# Mutating a minibinder against a thioesterase domain

The target was a thioesterase domain-containing protein from Halioxenophilus aromaticivorans. Its site was a stretch of β-strand with backbone groups available for pairing, together with nearby loops.

Target sequence: MVVGVVEDWFSEALNWSFQEMHLEHKLGVPTVSIECQFQSACRIGDTIDFSLTLAHLGNSSCTVHIVAQCQDRPVFDTKNILVLTELSAEALVSRPFPESYREKMKPYLEG

Starting minibinder, 63 residues: PNVIIIQDEDTIRIIFYYDPSDSLEEILQIRDEYLLLAMSRLPGPNYIKSHLHEDYVEIFARR

The predicted pose of the binder on its target:
Amino acid sequence: MVVGVVEDWFSEALNWSFQEMHLEHKLGVPTVSIECQFQSACRIGDTIDFSLTLAHLGNSSCTVHIVAQCQDRPVFDTKNILVLTELSAEALVSRPFPESYREKMKPYLEG
Amino acid sequence: PNVIIIQDEDTIRIIFYYDPSDSLEEILQIRDEYLLLAMSRLPGPNYIKSHLHEDYVEIFARR
Repeated sequence: MVVGVVEDWFSEALNWSFQEMHLEHKLGVPTVSIECQFQSACRIGDTIDFSLTLAHLGNSSCTVHIVAQCQDRPVFDTKNILVLTELSAEALVSRPFPESYREKMKPYLEG
Repeated sequence: PNVIIIQDEDTIRIIFYYDPSDSLEEILQIRDEYLLLAMSRLPGPNYIKSHLHEDYVEIFARR
């Protein structure tokens, strides 16, 4: 669910699909840190609304802040750190976000 | 794999050590398996976190 929200954000807000990132750039954005607060449950059939902002934007990493709500009732709040990495590397090998994509990410910064 | 699990009534902490030369994909898959284990042993947590460090992964859950 959270992975789908991040994937949709990359595709729609950044115009950078995971397919393009993986196949053409040989990069990925694995999640290296998770901090999640659970607040309430939704019923089956309820609509869950997600908001995504950036708590932090670094050279090769970002902290996505995702809040899930069900009809204005909070469901969960999570902060996940993603690192732009080379797909074929055995260990974490980070790469800086390309400047064109970084510029598209900046409007999502909190604060 | 070297694993430390510390659990009481309200919390569970799992630390597993890995070789930094291990595949990142494998490390994160093991992380996900331990996240599920933590939620299985401490059902319905109010808070969960995980952090990747240089040679270990920490997982913590609290009621």

The target strand ran from Val32 to Phe38, and the loops contributed Pro30, Thr31 and Glu90 to Leu92. The binder laid its third strand, Asn46 to Leu52, antiparallel to the target's, while its first helix reached target Pro30 and Thr31.

Each trial mutated the best design so far and was compared with it. Mutated residues below are the binder's, and their contact partners are the target's. All structures and binding effects were computed rather than measured, and may be mistaken.

## Trial 1

The first mutations were Leu35→Met/Ser50→Ala. Leu35, on the helix, only grazed target Ile34, while Ser50, on the strand, paired with its backbone.

Predicted binding improved, and both mutations were kept. Met35 now lay against Ile34, and Ala50 preserved the backbone hydrogen bond. Flexible methionine may reach that hydrophobic side chain more easily, though either mutation could have contributed.

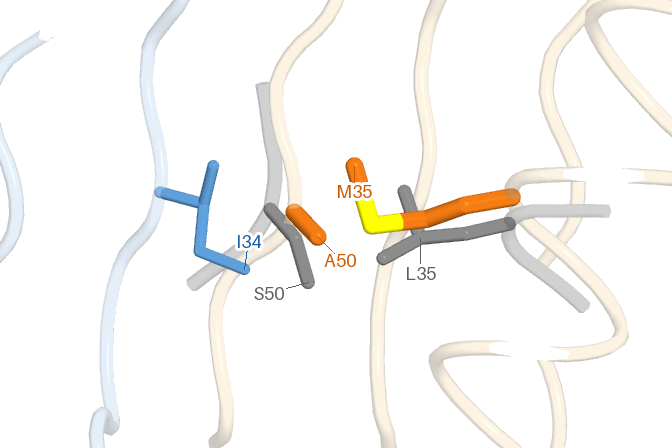
Ser50→Ala and Leu35→Met beside target Ile34, with old side chains gray, new ones orange and the target's residues blue. Dashes in these pictures mark polar contacts in a single prediction; the text counts only contacts that most of the models share.

## Trial 2

Leu24→Asn/Arg31→His/Tyr47→Phe altered both helix and strand. Leu24 had rested on target Pro30, and Arg31 had hydrogen-bonded to the Thr31 backbone and touched Ile34. Tyr47 had lain across Glu35 and Gln37, hydrogen-bonding to the glutamate.

The variant seemed, in the prediction, to bind far less strongly than the best design so far. It could not be placed reliably, so no new contacts explain the loss.

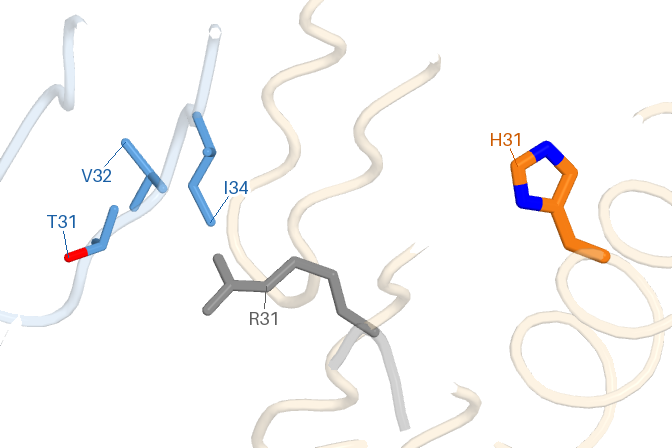
Arg31→His, with the variant laid onto the earlier design's pose, near target Thr31, Val32 and Ile34.

## Trial 3

Ala50→Tyr/His51→Ala changed neighbors on the strand. Ala50 had paired with the backbone of target Ile34, and His51 had hydrogen-bonded to Ser33.

By the model's reckoning, this was a much weaker binder, with no dependable placement. Crowding by tyrosine and loss of the histidine's hydrogen bond are both plausible causes.

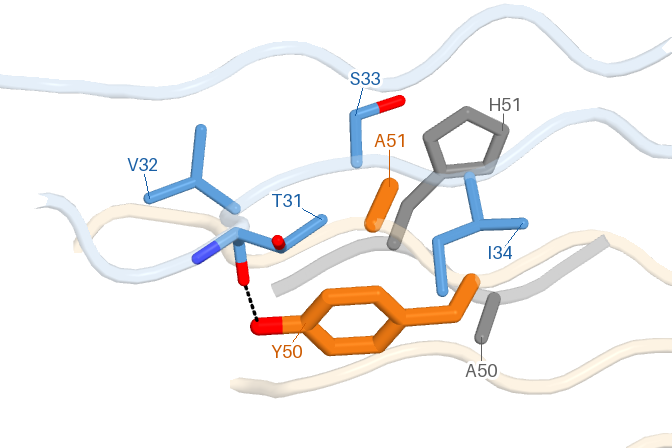
Ala50→Tyr and His51→Ala with target Thr31 to Ile34.

## Trial 4

Next came Met39→Lys/Tyr47→His/His51→Phe. Met39, on the helix, had brushed target Phe38, while Tyr47 and His51 had hydrogen-bonded to Glu35 and Ser33, respectively.

Computed binding was severely impaired, and the binder's position was uncertain. Phenylalanine cannot make the histidine's hydrogen bond, but that is only one possible cause.

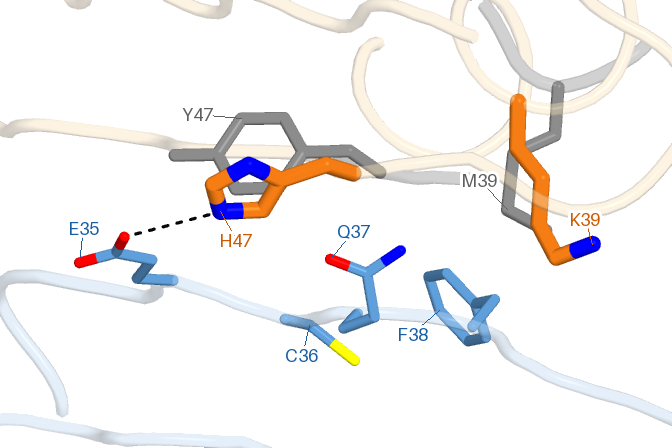
Tyr47→His and Met39→Lys with target Glu35 to Phe38.

## Trial 5

Leu28→Tyr/Tyr47→Phe replaced a helix leucine that skimmed target Pro30 and Thr31, and the tyrosine bonded to Glu35.

The modelled variant appeared to bind far less strongly. Tyr28 met Pro30, and Phe47 covered Glu35, Cys36 and Gln37 without the hydrogen bond. Binder Met39 and Ala50 gained contact with Phe38 and Ile34, but binder Leu24 lost Pro30. The bulky ring at 28 may have shifted the helix.

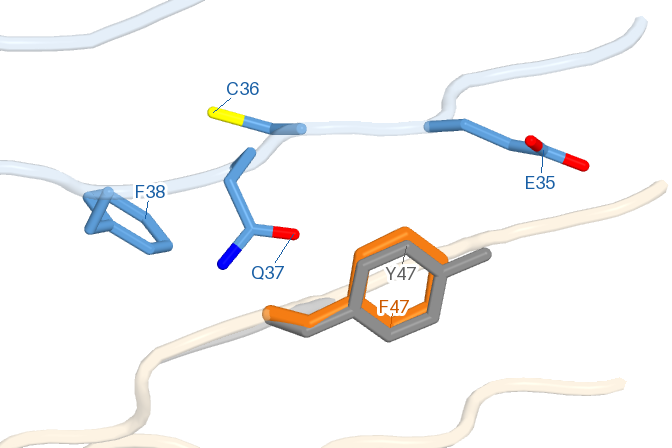
Tyr47→Phe with target Glu35 to Phe38.

## Trial 6

Asn46→Gly/Leu52→Ile changed both ends of the strand. Asn46 had made backbone hydrogen bonds to target Gln37 and Phe38, and Leu52 had both paired with and leaned on Val32.

The model rated this about as good a binder as the best design so far, which stayed in place. Ile52 kept the leucine's contacts, while Gly46 retained only the Phe38 bond. Binder Tyr47 lost its packing against Glu35, but binder Met39 and Pro45 reached target Phe38 and Gln39, perhaps compensating.

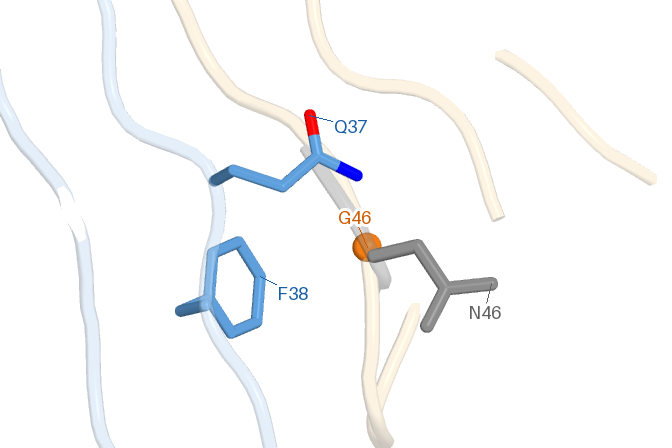
Asn46→Gly beside target Gln37 and Phe38.

## Trial 7

Tyr47→Pro/Arg62→His replaced the ring lying over target Glu35 and Gln37, and a fourth-strand arginine that just reached Gln37.

Predicted binding fell sharply, and no reliable arrangement emerged. Proline restricts the backbone and lacks an amide hydrogen, so it may have distorted the pairing strand.

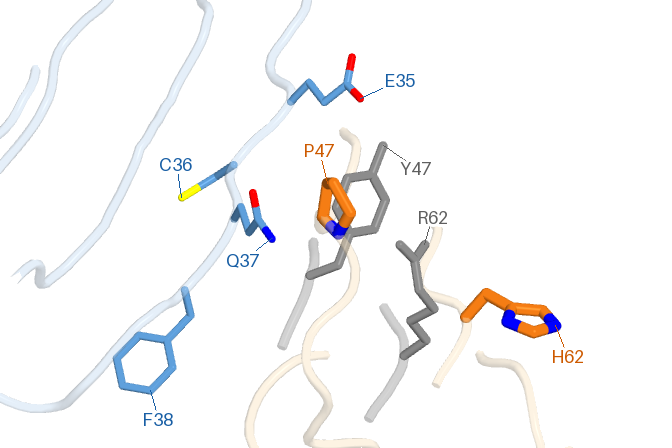
Tyr47→Pro and Arg62→His with target Glu35 to Phe38.

## Trial 8

Tyr47→Phe/Ala50→Val/Leu52→Phe changed strand residues that had hydrogen-bonded to target Glu35, Ile34 and Val32, respectively.

It seemed from the calculation that the variant bound far more weakly. Phe47 touched Glu35 and Cys36 without hydrogen bonding. Val50 and Phe52 stayed paired with Ile34 and Val32 and rested against them, and binder Leu24 reached target Thr85. The larger side chains may have changed how the binder sat.

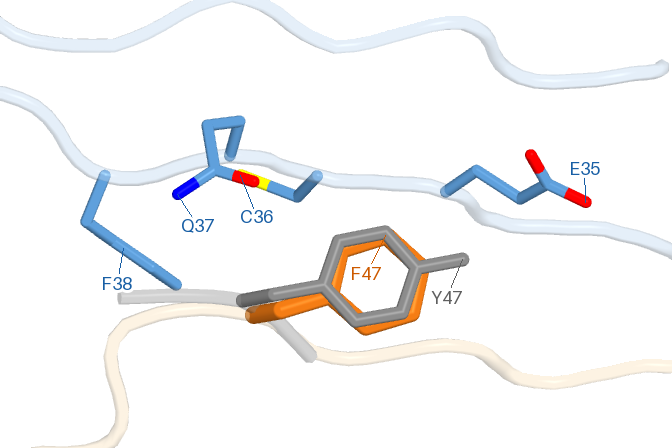
Tyr47→Phe alongside target Glu35 to Phe38.

## Trial 9

Leu24→Ile/Pro45→Val/Glu54→Arg involved the helix and two loops. Leu24 had rested on target Pro30, Pro45 had grazed Phe38, and Glu54 had no lasting partner.

By the model's reckoning, this was a stronger binder, and all three mutations were carried forward. Ile24 met Leu92, and both Val45 and binder Met39 settled against Phe38, while Arg54 made no steady contact. Better hydrophobic packing at both ends of the site is a likely explanation.

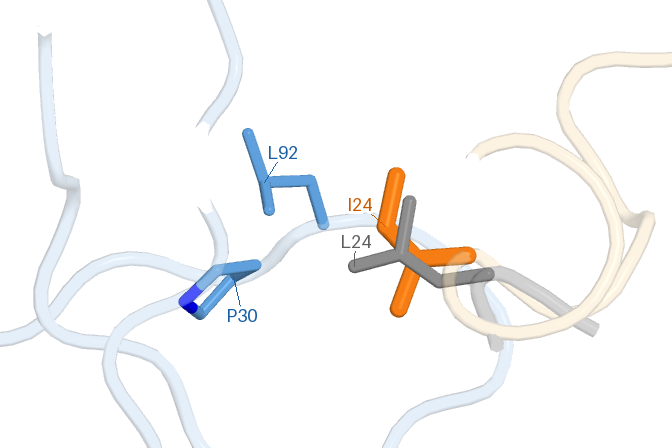
Leu24→Ile with target Pro30 and Leu92.

## Trial 10

In Gln29→Arg/Ala50→Leu/Arg54→Glu, only the alanine had a regular partner, the backbone of target Ile34.

Modelled binding was greatly impaired. Leu50 kept that pairing and added a backbone bond to Ser33, and binder Pro20 paired with Ala91. However, binder Met35, Tyr47 and Lys49 lost their packing against Ile34, Gln37 and Glu35, respectively. Positions 29 and 54 still had no steady partners, so leucine's bulk is the likeliest cause.

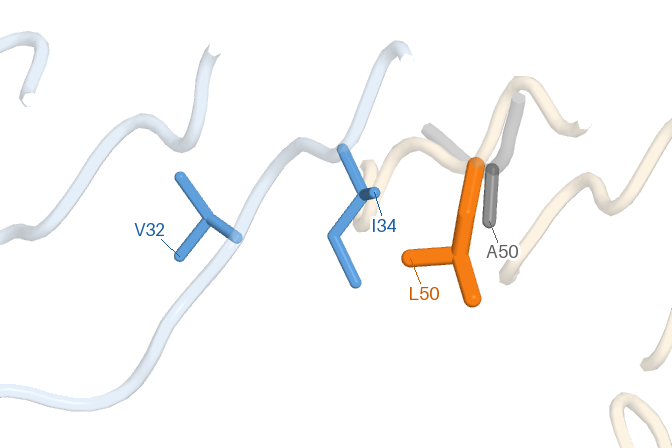
Ala50→Leu with target Val32 and Ile34.

## Trial 11

The mutations were Lys49→Tyr/Leu52→Phe/Arg62→Gln. Lys49 had lain along target Glu35 and Leu52 against Val32, while Arg62 had brushed Gln37.

The variant was predicted to bind far less strongly. Tyr49 and Phe52 kept the same partners, and Gln62 had none, so the contacts explain little. Phe52 also featured in trial 8, suggesting that a ring fits poorly there.

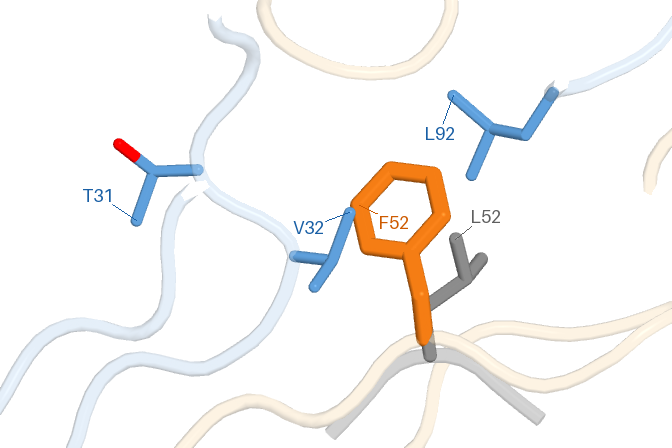
Leu52→Phe with target Thr31, Val32 and Leu92.

## Trial 12

Leu28→Met/Tyr47→Phe replaced the leucine now resting on target Pro30 and removed the hydroxyl bonded to Glu35.

The model judged this about as good a binder as the best design so far, and it was not adopted. Met28 held Pro30, joined by binder Ile24, and Phe47 covered Glu35, Cys36 and Gln37. The hydroxyl thus looked dispensable here, casting suspicion on Tyr28 in trial 5, although the backgrounds differed.

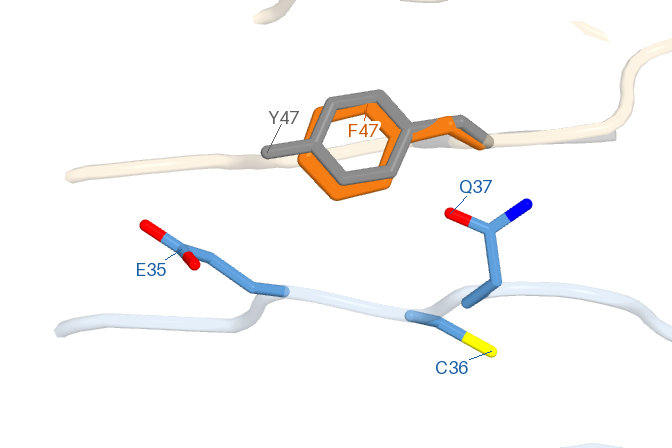
Tyr47→Phe with target Glu35, Cys36 and Gln37.

## Trial 13

Met39→Arg/His51→Asp introduced two charges. Met39 had lain against target Phe38, and His51 had both touched and hydrogen-bonded to Ser33.

Computed binding improved, and both mutations were kept. Arg39 still contacted Phe38, Asp51 maintained the hydrogen bond, and binder Ile24 gained Pro30. A carboxylate is a good acceptor for a serine hydroxyl, and arginine can lie favorably against an aromatic ring, so either might account for the gain.

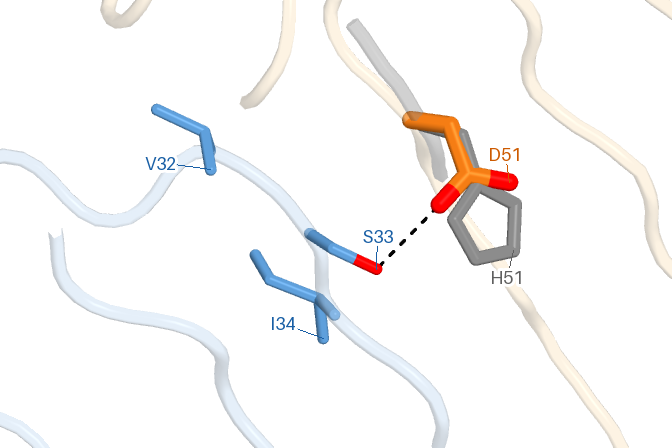
His51→Asp with target Val32, Ser33 and Ile34.

## Trial 14

Asn46→Gly/Ile48→Met altered the start of the strand. Asn46 had bonded to target Gln37 and Phe38, and Ile48 had paired with Cys36 while touching Phe38.

In the prediction, the variant seemed to bind about as strongly, and it was set aside. Pairing with Phe38 and Cys36 survived. The Gln37 bond disappeared, as did the packing of binder residues 48 and 31 against Phe38 and Ile34. The backbone probably mattered more than the side chains here.

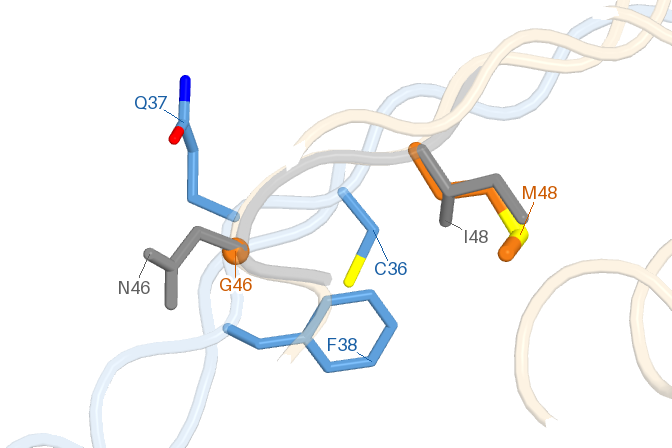
Ile48→Met and Asn46→Gly with target Cys36, Gln37 and Phe38.

## Trial 15

Val45→Pro/Leu52→Ile restored the loop's original proline and moved a side-chain branch. Val45 had rested on target Phe38, and Leu52 on Val32.

By the model's estimate, this was a weaker binder. Ile52 preserved its pairing and packing, but Pro45 scarcely reached Phe38. Since Ile52 was tolerated in trial 6, losing the valine's contact is the likelier cause.

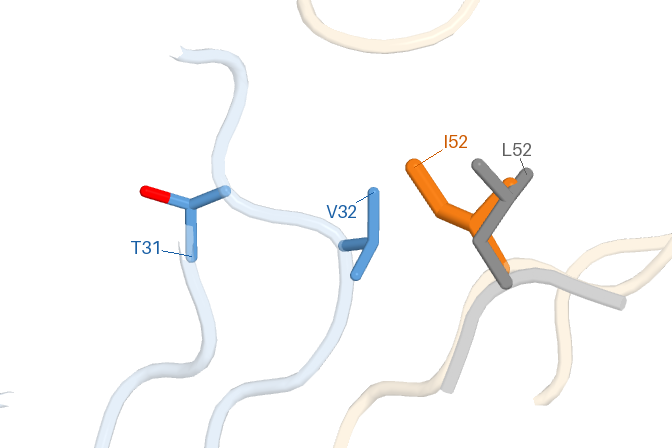
Leu52→Ile beside target Thr31 and Val32.

## Trial 16

Pro20→Trp/Ala50→Val enlarged a loop residue that skimmed target Glu90 and Ala91, and the alanine paired with Ile34.

Predicted binding was impaired. Trp20 and Val50 each made a backbone bond and a packing contact, with Ala91 and Ile34 respectively, but binder Arg31 lost Ile34. Valine may have competed with the helix for space, though tryptophan's effect was not separated.

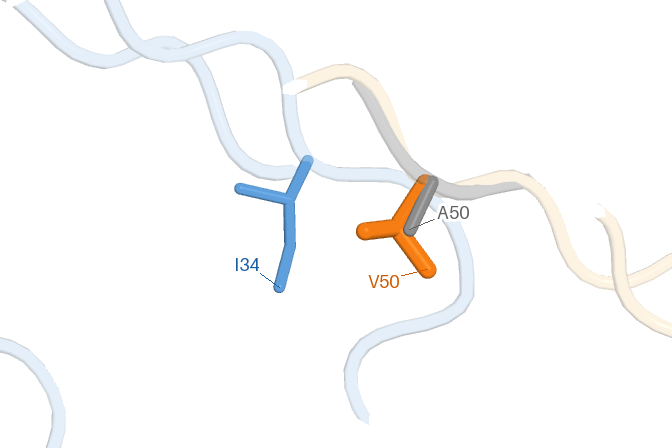
Ala50→Val beside target Ile34.

## Trial 17

Ile48→Met/Leu52→Ile changed residues that had paired with target Cys36 and Val32 and leaned on Phe38 and Val32.

The modelled variant appeared to bind about as strongly as the best design so far, and was not kept. Met48 lost Phe38, while the other contacts held, suggesting some latitude among aliphatic side chains.

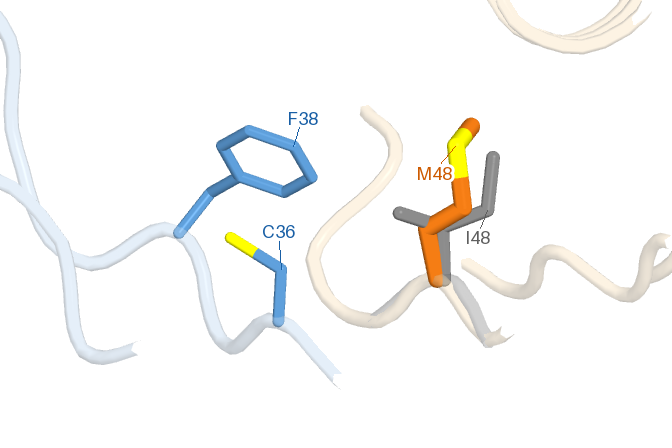
Ile48→Met with target Cys36 and Phe38.

## Trial 18

Leu28→Glu/Glu33→Gly/Ile48→Met followed. Leu28 had touched target Pro30, the helix's Glu33 had no steady partner, and Ile48 had engaged Cys36 and Phe38.

The model reckoned this a comparable binder, and nothing was carried forward. Glu28 kept Pro30 and hydrogen-bonded to the Thr31 backbone, Gly33 remained uninvolved, and Met48 retained only its Cys36 pairing. Gains and losses may have cancelled.

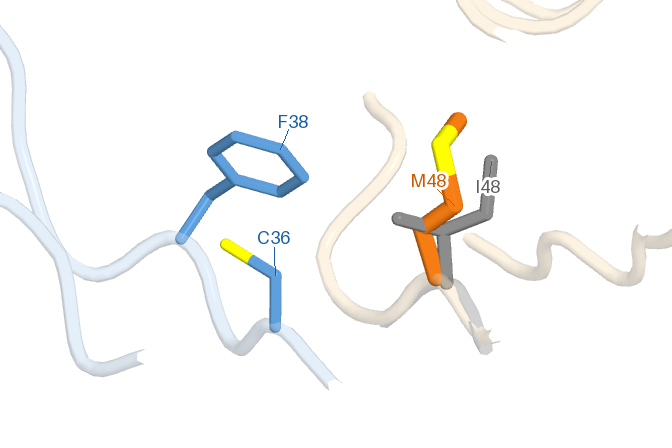
Ile48→Met near target Cys36 and Phe38.

## Trial 19

Ser21→Thr/Arg62→Ala changed a loop serine that grazed target Glu90 and the arginine that brushed Gln37.

Computed binding was essentially unchanged, and neither mutation was kept. Thr21 still only skimmed Glu90, and Ala62 had no lasting contact, as might be expected of peripheral positions.

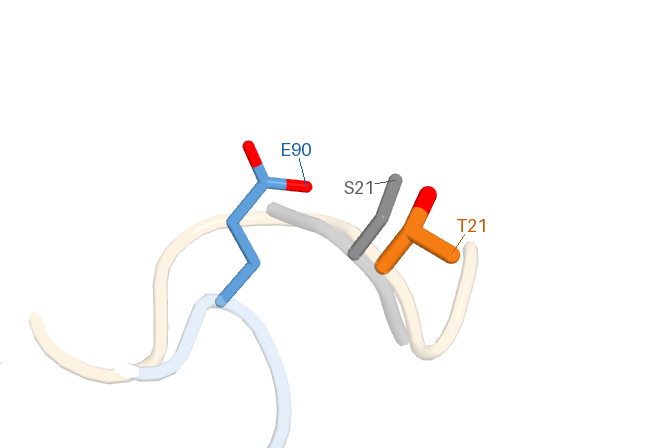
Ser21→Thr beside target Glu90.

## What the target wants from a binder

The overall best design came from trial 13 and was predicted to bind far better than the start. It carried Leu24→Ile/Leu35→Met/Met39→Arg/Pro45→Val/Ser50→Ala/His51→Asp/Glu54→Arg, and its interface was modelled with confidence.

Final sequence: PNVIIIQDEDTIRIIFYYDPSDSIEEILQIRDEYMLLARSRLPGVNYIKADLHRDYVEIFARR

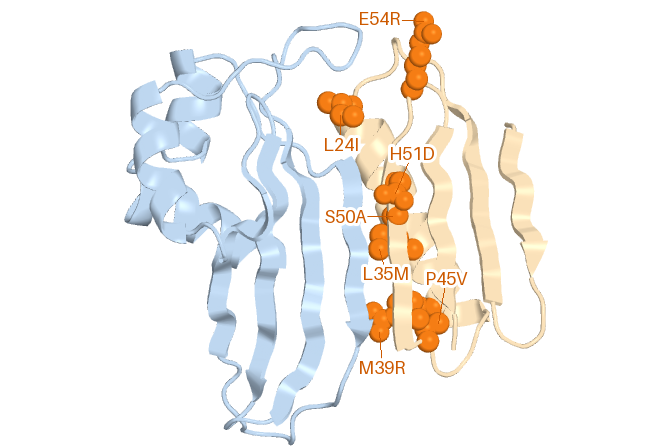
The final complex, with the target pale blue, the binder pale orange and side chains that differ from the start as orange spheres.

The predictions favored a regular strand whose positions 46, 48, 50 and 52 paired with target Phe38, Cys36, Ile34 and Val32. Along it, they favored a small alanine at 50, aliphatic side chains at 48 and 52, and a hydrogen-bonding residue such as aspartate at 51, facing target Ser33. Tyrosine or phenylalanine at 47 covered target Glu35 and Gln37, with binder Lys49 alongside.

Around the strand, the preferred design covered the target's hydrophobic residues: Pro30 and Leu92 with binder Ile24, Pro30 also with Leu28, Ile34 with Arg31 and Met35, and Phe38 with Arg39 and Val45. Binder Arg31 also tied the helix to the backbone of target Thr31.

Because mutations always came in groups, the cautions remain inferences. The predictions disfavored designs with valine or anything larger at 50, aromatic rings at 28 or 52, proline at 45 or 47, or a nonpolar residue at 51. They favored keeping the strand and helix seated together over adding bulk to gain a local contact.